The site on arabinose 5-phosphate isomerase KdsD posed a mixed chemical problem. Exposed aliphatic side chains lay among several arginines and a glutamate, so a partner had to cover nonpolar surface without stranding charges away from water. Nothing was measured at the bench: all structures and outcomes here were computational predictions.

Target sequence: MRTTEAIRSILRKKGGQLYWLEPEATVYDAIALMSAKSAGALLVMKDGRLLGIISERDYARKVVLEGRSSRETRVEQIMTSPVKVVGPEETVDECMKKMTAARIRHLPVVEGERVVGIVSIGDLVKWTVTKQEETIEQLSSYIAGGYPG

Starting minibinder, 93 residues: SEEEELLKRFAYEILKLQDPNDAERAAEIIKRVVAEVPDPGFMDAVRYVRGITDPGVSLDEILSGMDGYDLIYAADLVFQVIIKMLAEINAQD

The two are predicted to dock like this:
Amino acid sequence: MRTTEAIRSILRKKGGQLYWLEPEATVYDAIALMSAKSAGALLVMKDGRLLGIISERDYARKVVLEGRSSRETRVEQIMTSPVKVVGPEETVDECMKKMTAARIRHLPVVEGERVVGIVSIGDLVKWTVTKQEETIEQLSSYIAGGYPG
Amino acid sequence: SEEEELLKRFAYEILKLQDPNDAERAAEIIKRVVAEVPDPGFMDAVRYVRGITDPGVSLDEILSGMDGYDLIYAADLVFQVIIKMLAEINAQD
Repeated sequence: MRTTEAIRSILRKKGGQLYWLEPEATVYDAIALMSAKSAGALLVMKDGRLLGIISERDYARKVVLEGRSSRETRVEQIMTSPVKVVGPEETVDECMKKMTAARIRHLPVVEGERVVGIVSIGDLVKWTVTKQEETIEQLSSYIAGGYPG
Repeated sequence: SEEEELLKRFAYEILKLQDPNDAERAAEIIKRVVAEVPDPGFMDAVRYVRGITDPGVSLDEILSGMDGYDLIYAADLVFQVIIKMLAEINAQD
């Protein structure tokens, strides 16, 4: 069952690239970076400390729909803070529940004080789809290819 | 403009979706967006969630195979397309 697996597995498959910017950056710069990296959210960090997270959802709600200027709005003014985090041993199910309860779509993953990754609701959903598709493909190859070979 | 206001209304509807209990509402909003706003990005977003590339598979068929978390995620991707369109409209002005 996909909901009992620890999110460490997703992080290993997803890779470890983290994108971040400082709280003084403009929302315009944040959106440009999200677009350039195909990321839905960025960490907001200063002096090695995680201060918050900024997402496309924050941008939409707090800038676009409110008619504000992304060039004149700083990330710290609209970021989600304090940030809710999880450890790598937490399960997919626990993370989905936290995301829905807190009305967020991204959770930084921390070990001690170090950010080791970030997971999104899309990562959790695709983890289950990917696993299911791999199983179906294996069964289809077995049937089509005959046994043994 | 009328397109801009329509897109904003859809964006606000999607923002009210919170959890899998909103799944049927999410599916209905997605159907309305695809029907009322001509942009290929909406179908691309929906297909992406299921990993379906066959253009012969209808929207209703794709959505019926989604559970509540899938539908919330699909709505989030549709939302991203809407926001991109709104940003482009504002940049043209």

Each variant was made from the running best, initially this starting design. All mutations were in the binder.

## Variant 1: Phe79

Relative to the running best, Phe79→Asp made the predicted interaction far weaker. Phe79, on helix 5, had rested against target Arg57 and Ala60, and the variant could not be placed reliably. Although a carboxylate might seem to suit a neighbouring arginine, this spot probably needed the ring's nonpolar surface.

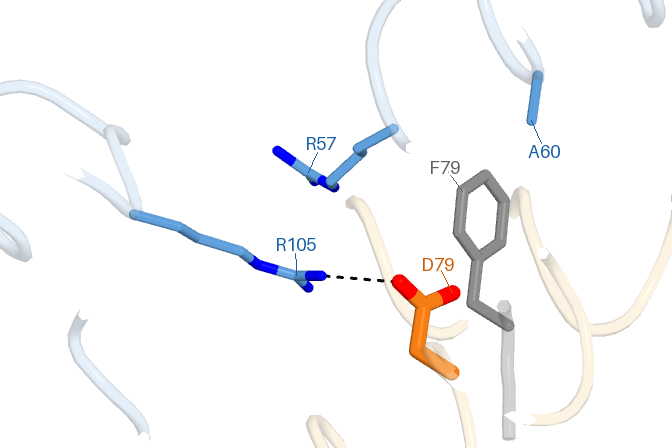
Phe79→Asp, with the old side chain gray, the new one orange, and target Arg57, Ala60 and Arg105 blue. Only one of the repeated predictions is pictured each time, with dashes for its possible hydrogen bonds; only those that persist from model to model count as bonds in the text.

## Variant 2: Tyr12

Bearing Tyr12→Trp, the binder was predicted to bind less strongly. Tyr12, on helix 1, had lain against target Leu65 and hydrogen-bonded to its backbone. No dependable binding mode emerged with tryptophan, whose larger ring may have fitted poorly.

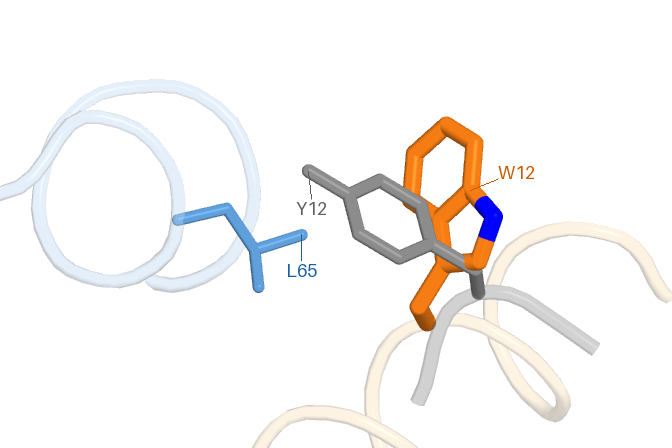
Tyr12→Trp beside target Leu65.

## Variant 3: Asp76

The Asp76→Thr variant engaged the target far less strongly in the prediction than the running best did. Asp76, on helix 5, had formed salt bridges with target Arg57 and Arg105. Neutral, β-branched threonine could not supply that charge, which probably explained why the complex became uncertain.

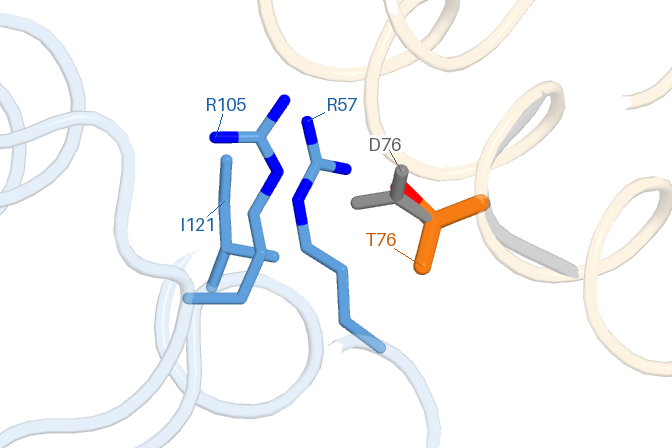
Asp76→Thr, superimposed on the earlier pose, with target Arg57, Arg105 and Ile121.

## Variant 4: Asp76

Asp76→Asn was expected to render the binder far less potent than the running best, and its placement was unresolved. Asparagine kept aspartate's approximate size and could still form hydrogen bonds, so this comparison pointed more directly to a need for negative charge between the target arginines.

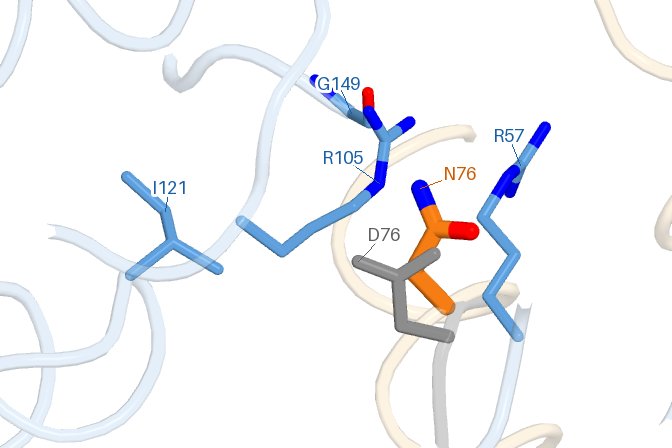
Asp76→Asn with target Arg57, Arg105, Ile121 and Gly149.

## Variant 5: Ala11 and Arg50

With Ala11→Ser + Arg50→Asn, the binder fell far short of the running best in predicted binding. Ala11, on helix 1, had contacted target Leu65, while Arg50, on helix 3, only grazed target Val129. A hydroxyl beside leucine may have been unfavorable, but the structure was uncertain and neither mutation was tested alone.

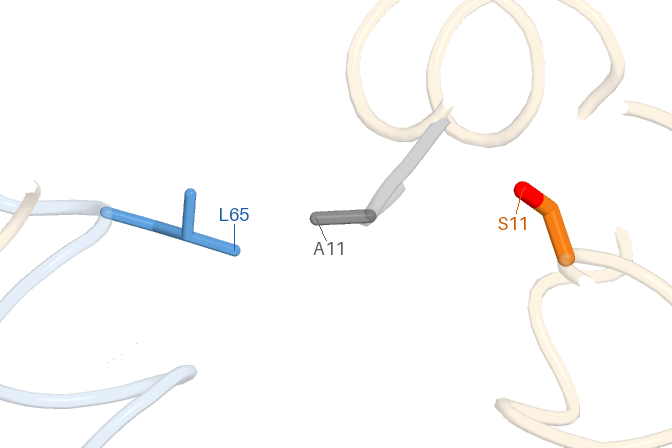
Ala11→Ser, overlaid on the earlier pose, beside target Leu65.

## Variant 6: Gln18

Gln18→Lys made the modelled interaction neither stronger nor weaker, and was not kept. Either side chain at this loop position leaned on target Arg103. The binder shifted and its Tyr12 lost the hydrogen bond to target Leu65, suggesting that this bond was dispensable.

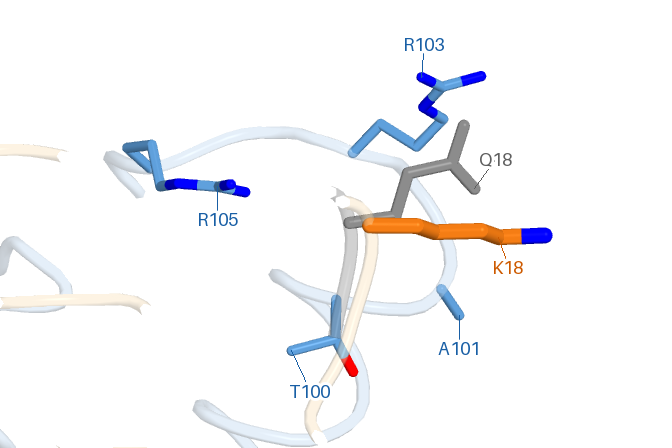
Gln18→Lys with target Thr100, Ala101, Arg103 and Arg105.

## Variant 7: Arg50

Carrying Arg50→Trp, the binder was computed to bind less strongly than the running best. Arginine had only brushed target Val129, and the variant gave no trustworthy arrangement. So marginal a contact did not explain the loss.

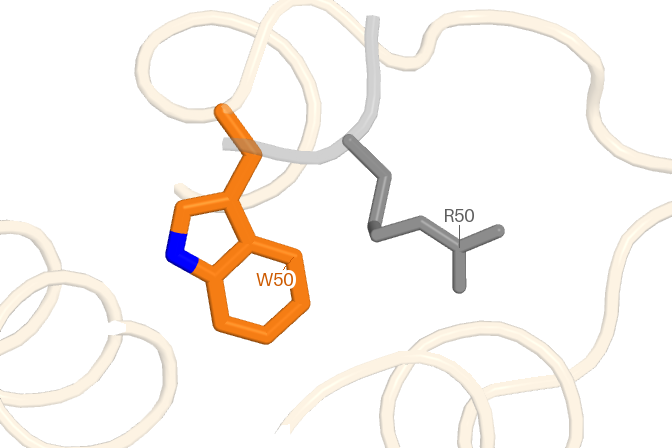
Arg50→Trp, superimposed on the earlier pose, with no target residue near enough to draw.

## Variant 8: Tyr12 and Ile83

The Tyr12→Phe + Ile83→Leu variant was predicted to engage the target less strongly than the running best. Phenylalanine lacked tyrosine's hydroxyl beside target Leu65, while leucine moved the branch point of a helix 5 side chain that had sat against target Tyr59 and Ala60. The resulting geometry was doubtful, and either mutation could have been responsible.

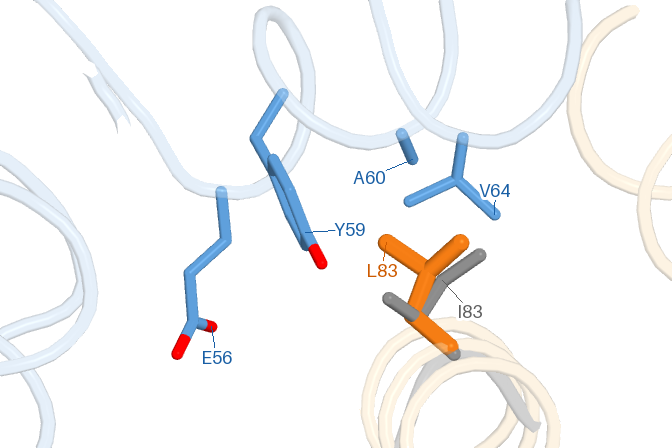
Ile83→Leu, overlaid on the earlier pose, with target Glu56, Tyr59, Ala60 and Val64.

## Variant 9: Leu17 and Ile83

Leu17→Pro + Ile83→Leu lowered the binder's expected potency relative to the running best, leaving its position unclear. Leu17, in a loop, had hydrogen-bonded through its backbone to target Arg105, and proline may have distorted that loop. Ile83→Leu was now common to two poorer variants, which was suggestive but did not isolate it.

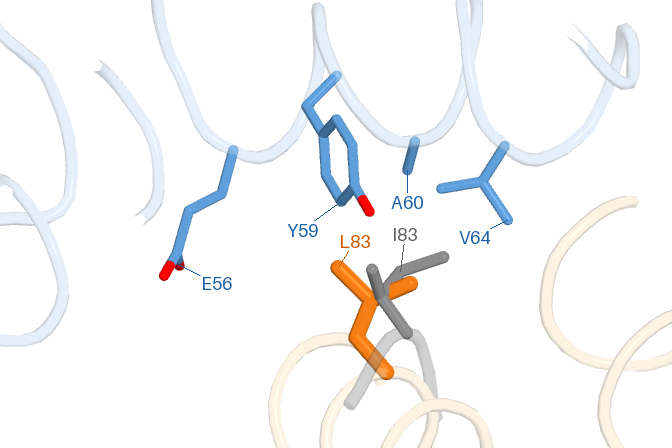
Ile83→Leu among target Glu56, Tyr59, Ala60 and Val64.

## Variant 10: Leu17

With Leu17→Arg, the binder underperformed the running best in computed binding and could not be docked convincingly. Arginine could in principle have preserved the backbone hydrogen bond to target Arg105, but it brought like charges close together, a plausible source of the penalty.

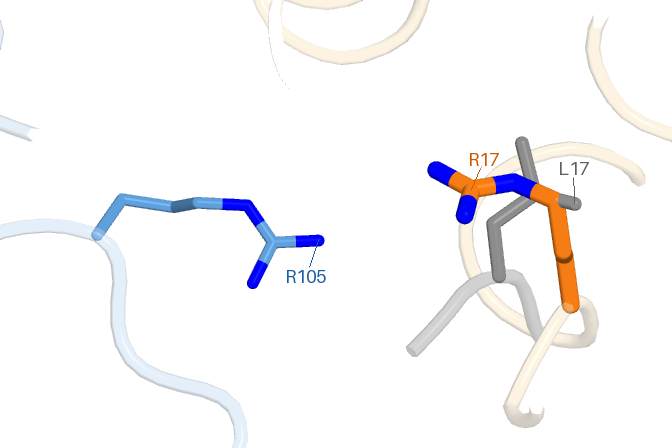
Leu17→Arg beside target Arg105.

## Variant 11: Gln80

Gln80→Ser made the predicted interaction far stronger, and this variant became the running best. Glutamine, on helix 5, had both pressed against and hydrogen-bonded to target Glu56; serine kept just the hydrogen bond. The binder shifted, bringing its Phe79 and Ile83 against target Glu56 and its Lys8 against target Val64.

In exchange, binder Ala11 left target Leu65, binder Leu86 left target Val64, and the Tyr12 hydrogen bond disappeared. The shorter side chain probably let helix 5 settle closer while still satisfying the glutamate.

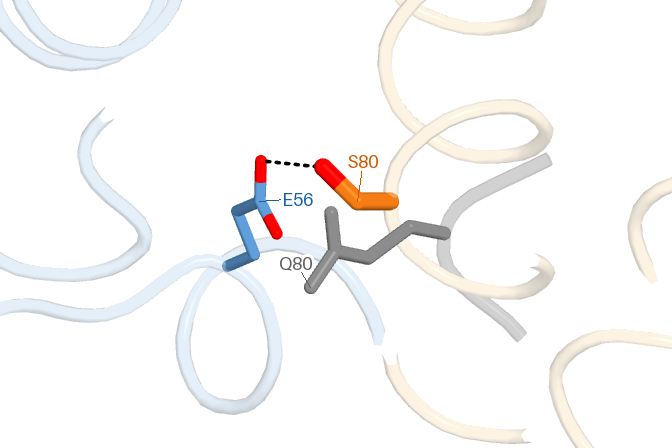
Gln80→Ser beside target Glu56.

## Variant 12: Tyr12

Bearing Tyr12→Glu, the binder was modelled to bind more strongly, and the mutation was carried forward with Ser80. Glutamate lay against target Leu65 just as tyrosine had, so the contacts did not explain the gain. Longer-range attraction to the arginine-rich site was one possibility.

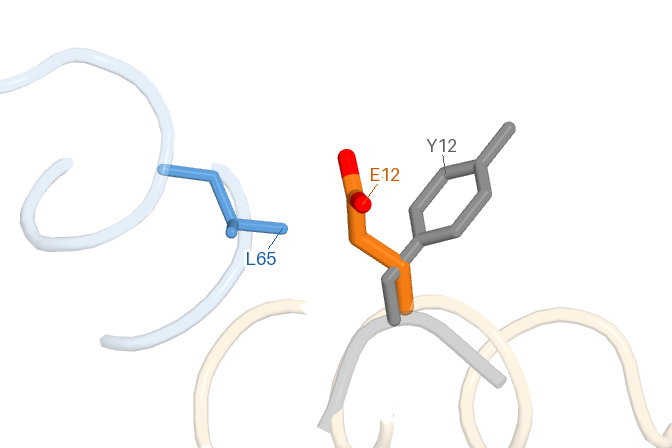
Tyr12→Glu beside target Leu65.

## Variant 13: Tyr48 and Asn90

The Tyr48→Ser + Asn90→Glu variant was predicted to engage the target more strongly than the running best, and both mutations were kept. On helix 3, Tyr48 had contacted target Lys126, whereas serine found no lasting partner. Nearby, binder Arg50 now rested on target Val129 and hydrogen-bonded to target Gln132.

On helix 5, Asn90 had scarcely reached target Tyr59 and Val64. The longer glutamate hydrogen-bonded to target Tyr59 and to both side chain and backbone of target Ser70. Either region could have supplied the gain.

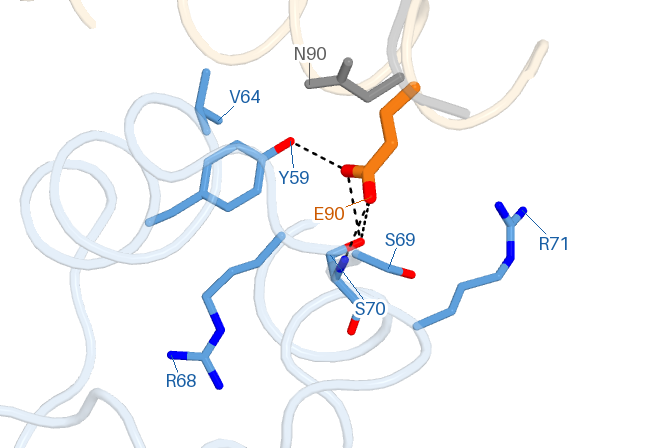
Asn90→Glu with target Tyr59, Val64, Arg68, Ser69, Ser70 and Arg71.

## Variant 14: Tyr73

Tyr73→Asn left the expected potency about equal to that of the running best, and was not retained. The helix 5 tyrosine had covered target Gly122, Val125 and Lys126, while asparagine reached only Val125. The ring's broader coverage apparently brought little net benefit.

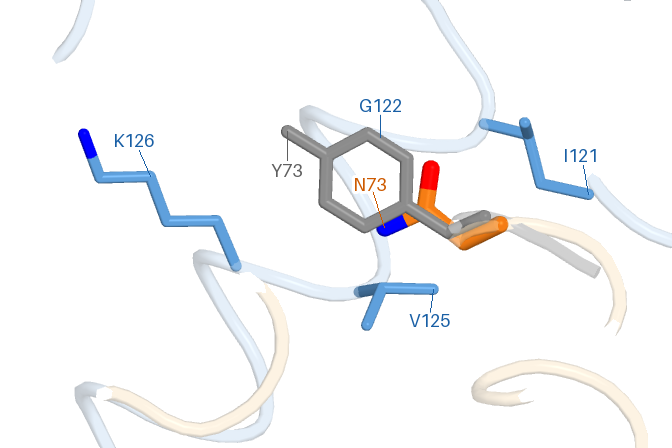
Tyr73→Asn with target Ile121, Gly122, Val125 and Lys126.

## Variant 15: Asp70 and Ala91

With Asp70→Ile + Ala91→Asp, the binder performed like the running best in the prediction, and neither mutation was adopted. Both helix 5 positions had been peripheral. Isoleucine now met target Val125 and Val129, while aspartate gained a hydrogen bond to target Tyr28 and a salt bridge with target Arg71. These added contacts brought no evident gain, perhaps partly because exposed polar pairs compete with water.

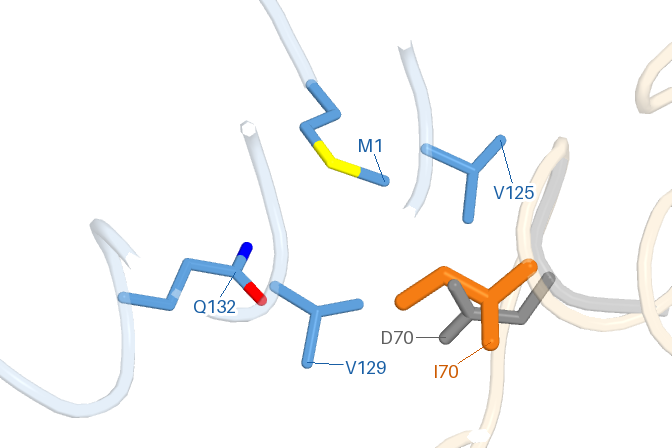
Asp70→Ile with target Met1, Val125, Val129 and Gln132.

## Variant 16: Asp70

Asp70→His left the computed interaction about as strong as before, so the running best stood. Histidine settled on target Val125 and Val129, which aspartate had only skimmed, but binder Arg50 lost its hydrogen bond to target Gln132. The two effects may have cancelled.

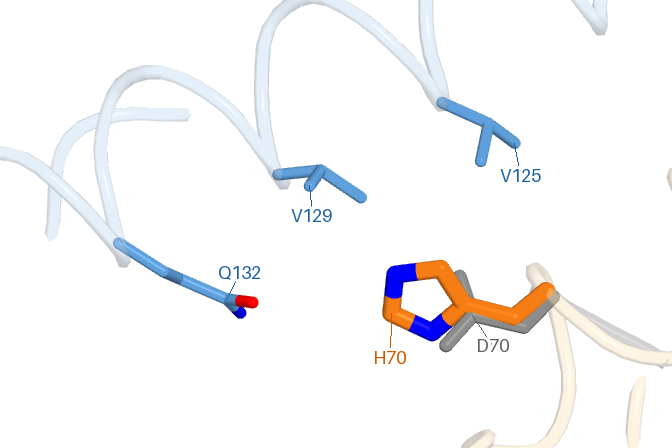
Asp70→His with target Val125, Val129 and Gln132.

## Variant 17: Glu12 and Phe79

Carrying Glu12→Tyr + Phe79→Tyr, the binder was predicted to bind far less strongly than the running best. Position 12 still touched target Leu65. Tyr79 kept the ring's contacts with target Glu56, Arg57 and Ala60 and added a hydrogen bond to the Glu56 backbone, while binder Ala87 lost contact with target Tyr59. Reversing the favorable Tyr12→Glu probably cost something, and the hydroxyl at 79 may have disturbed the helix's seating, but their shares could not be separated.

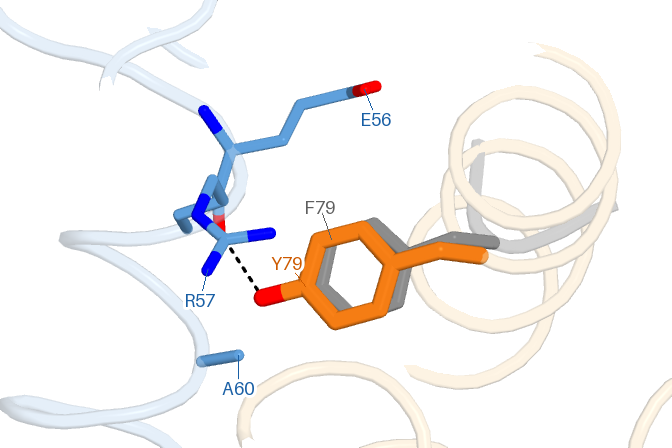
Phe79→Tyr with target Glu56, Arg57 and Ala60.

## The overall best

Variant 13, carrying Tyr12→Glu + Tyr48→Ser + Gln80→Ser + Asn90→Glu, ranked highest, with a confidently modelled interface and far better predicted binding than the start.

Final sequence: SEEEELLKRFAEEILKLQDPNDAERAAEIIKRVVAEVPDPGFMDAVRSVRGITDPGVSLDEILSGMDGYDLIYAADLVFSVIIKMLAEIEAQD

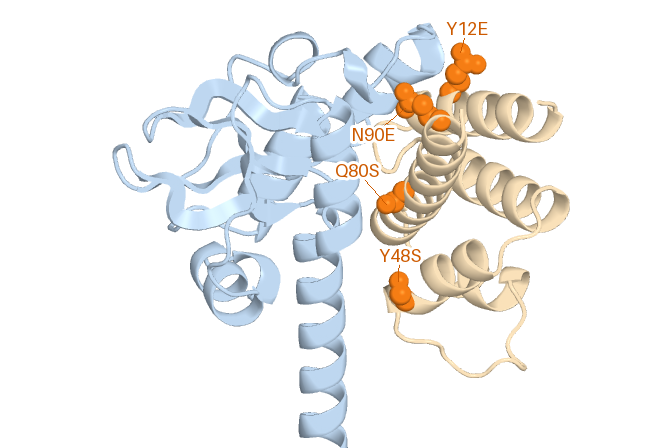
The final complex, with the target pale blue, the binder pale orange, and side chains differing from the start as orange spheres.

## What this target wanted

The predictions favored an interface carried by binder helix 5: a carboxylate at 76 between target Arg57 and Arg105, phenylalanine at 79 over target Arg57 and Ala60, and a small hydrogen-bonding residue at 80 facing target Glu56. Isoleucine at 83, glutamate at 90 and, on helix 3, serine at 48 were supported only by paired mutations. On helix 1, glutamate was preferred to tyrosine at 12 with Ser80 present.

They disfavored neutralizing Asp76, aspartate at 79, arginine at 17, tryptophan at 12 or 50, and tyrosines at 12 and 79 together. Binder positions 18, 70, 73 and 91 tolerated the mutations tried, so charge pairing and close fit at the centre appeared to matter more than extra contacts at the rim.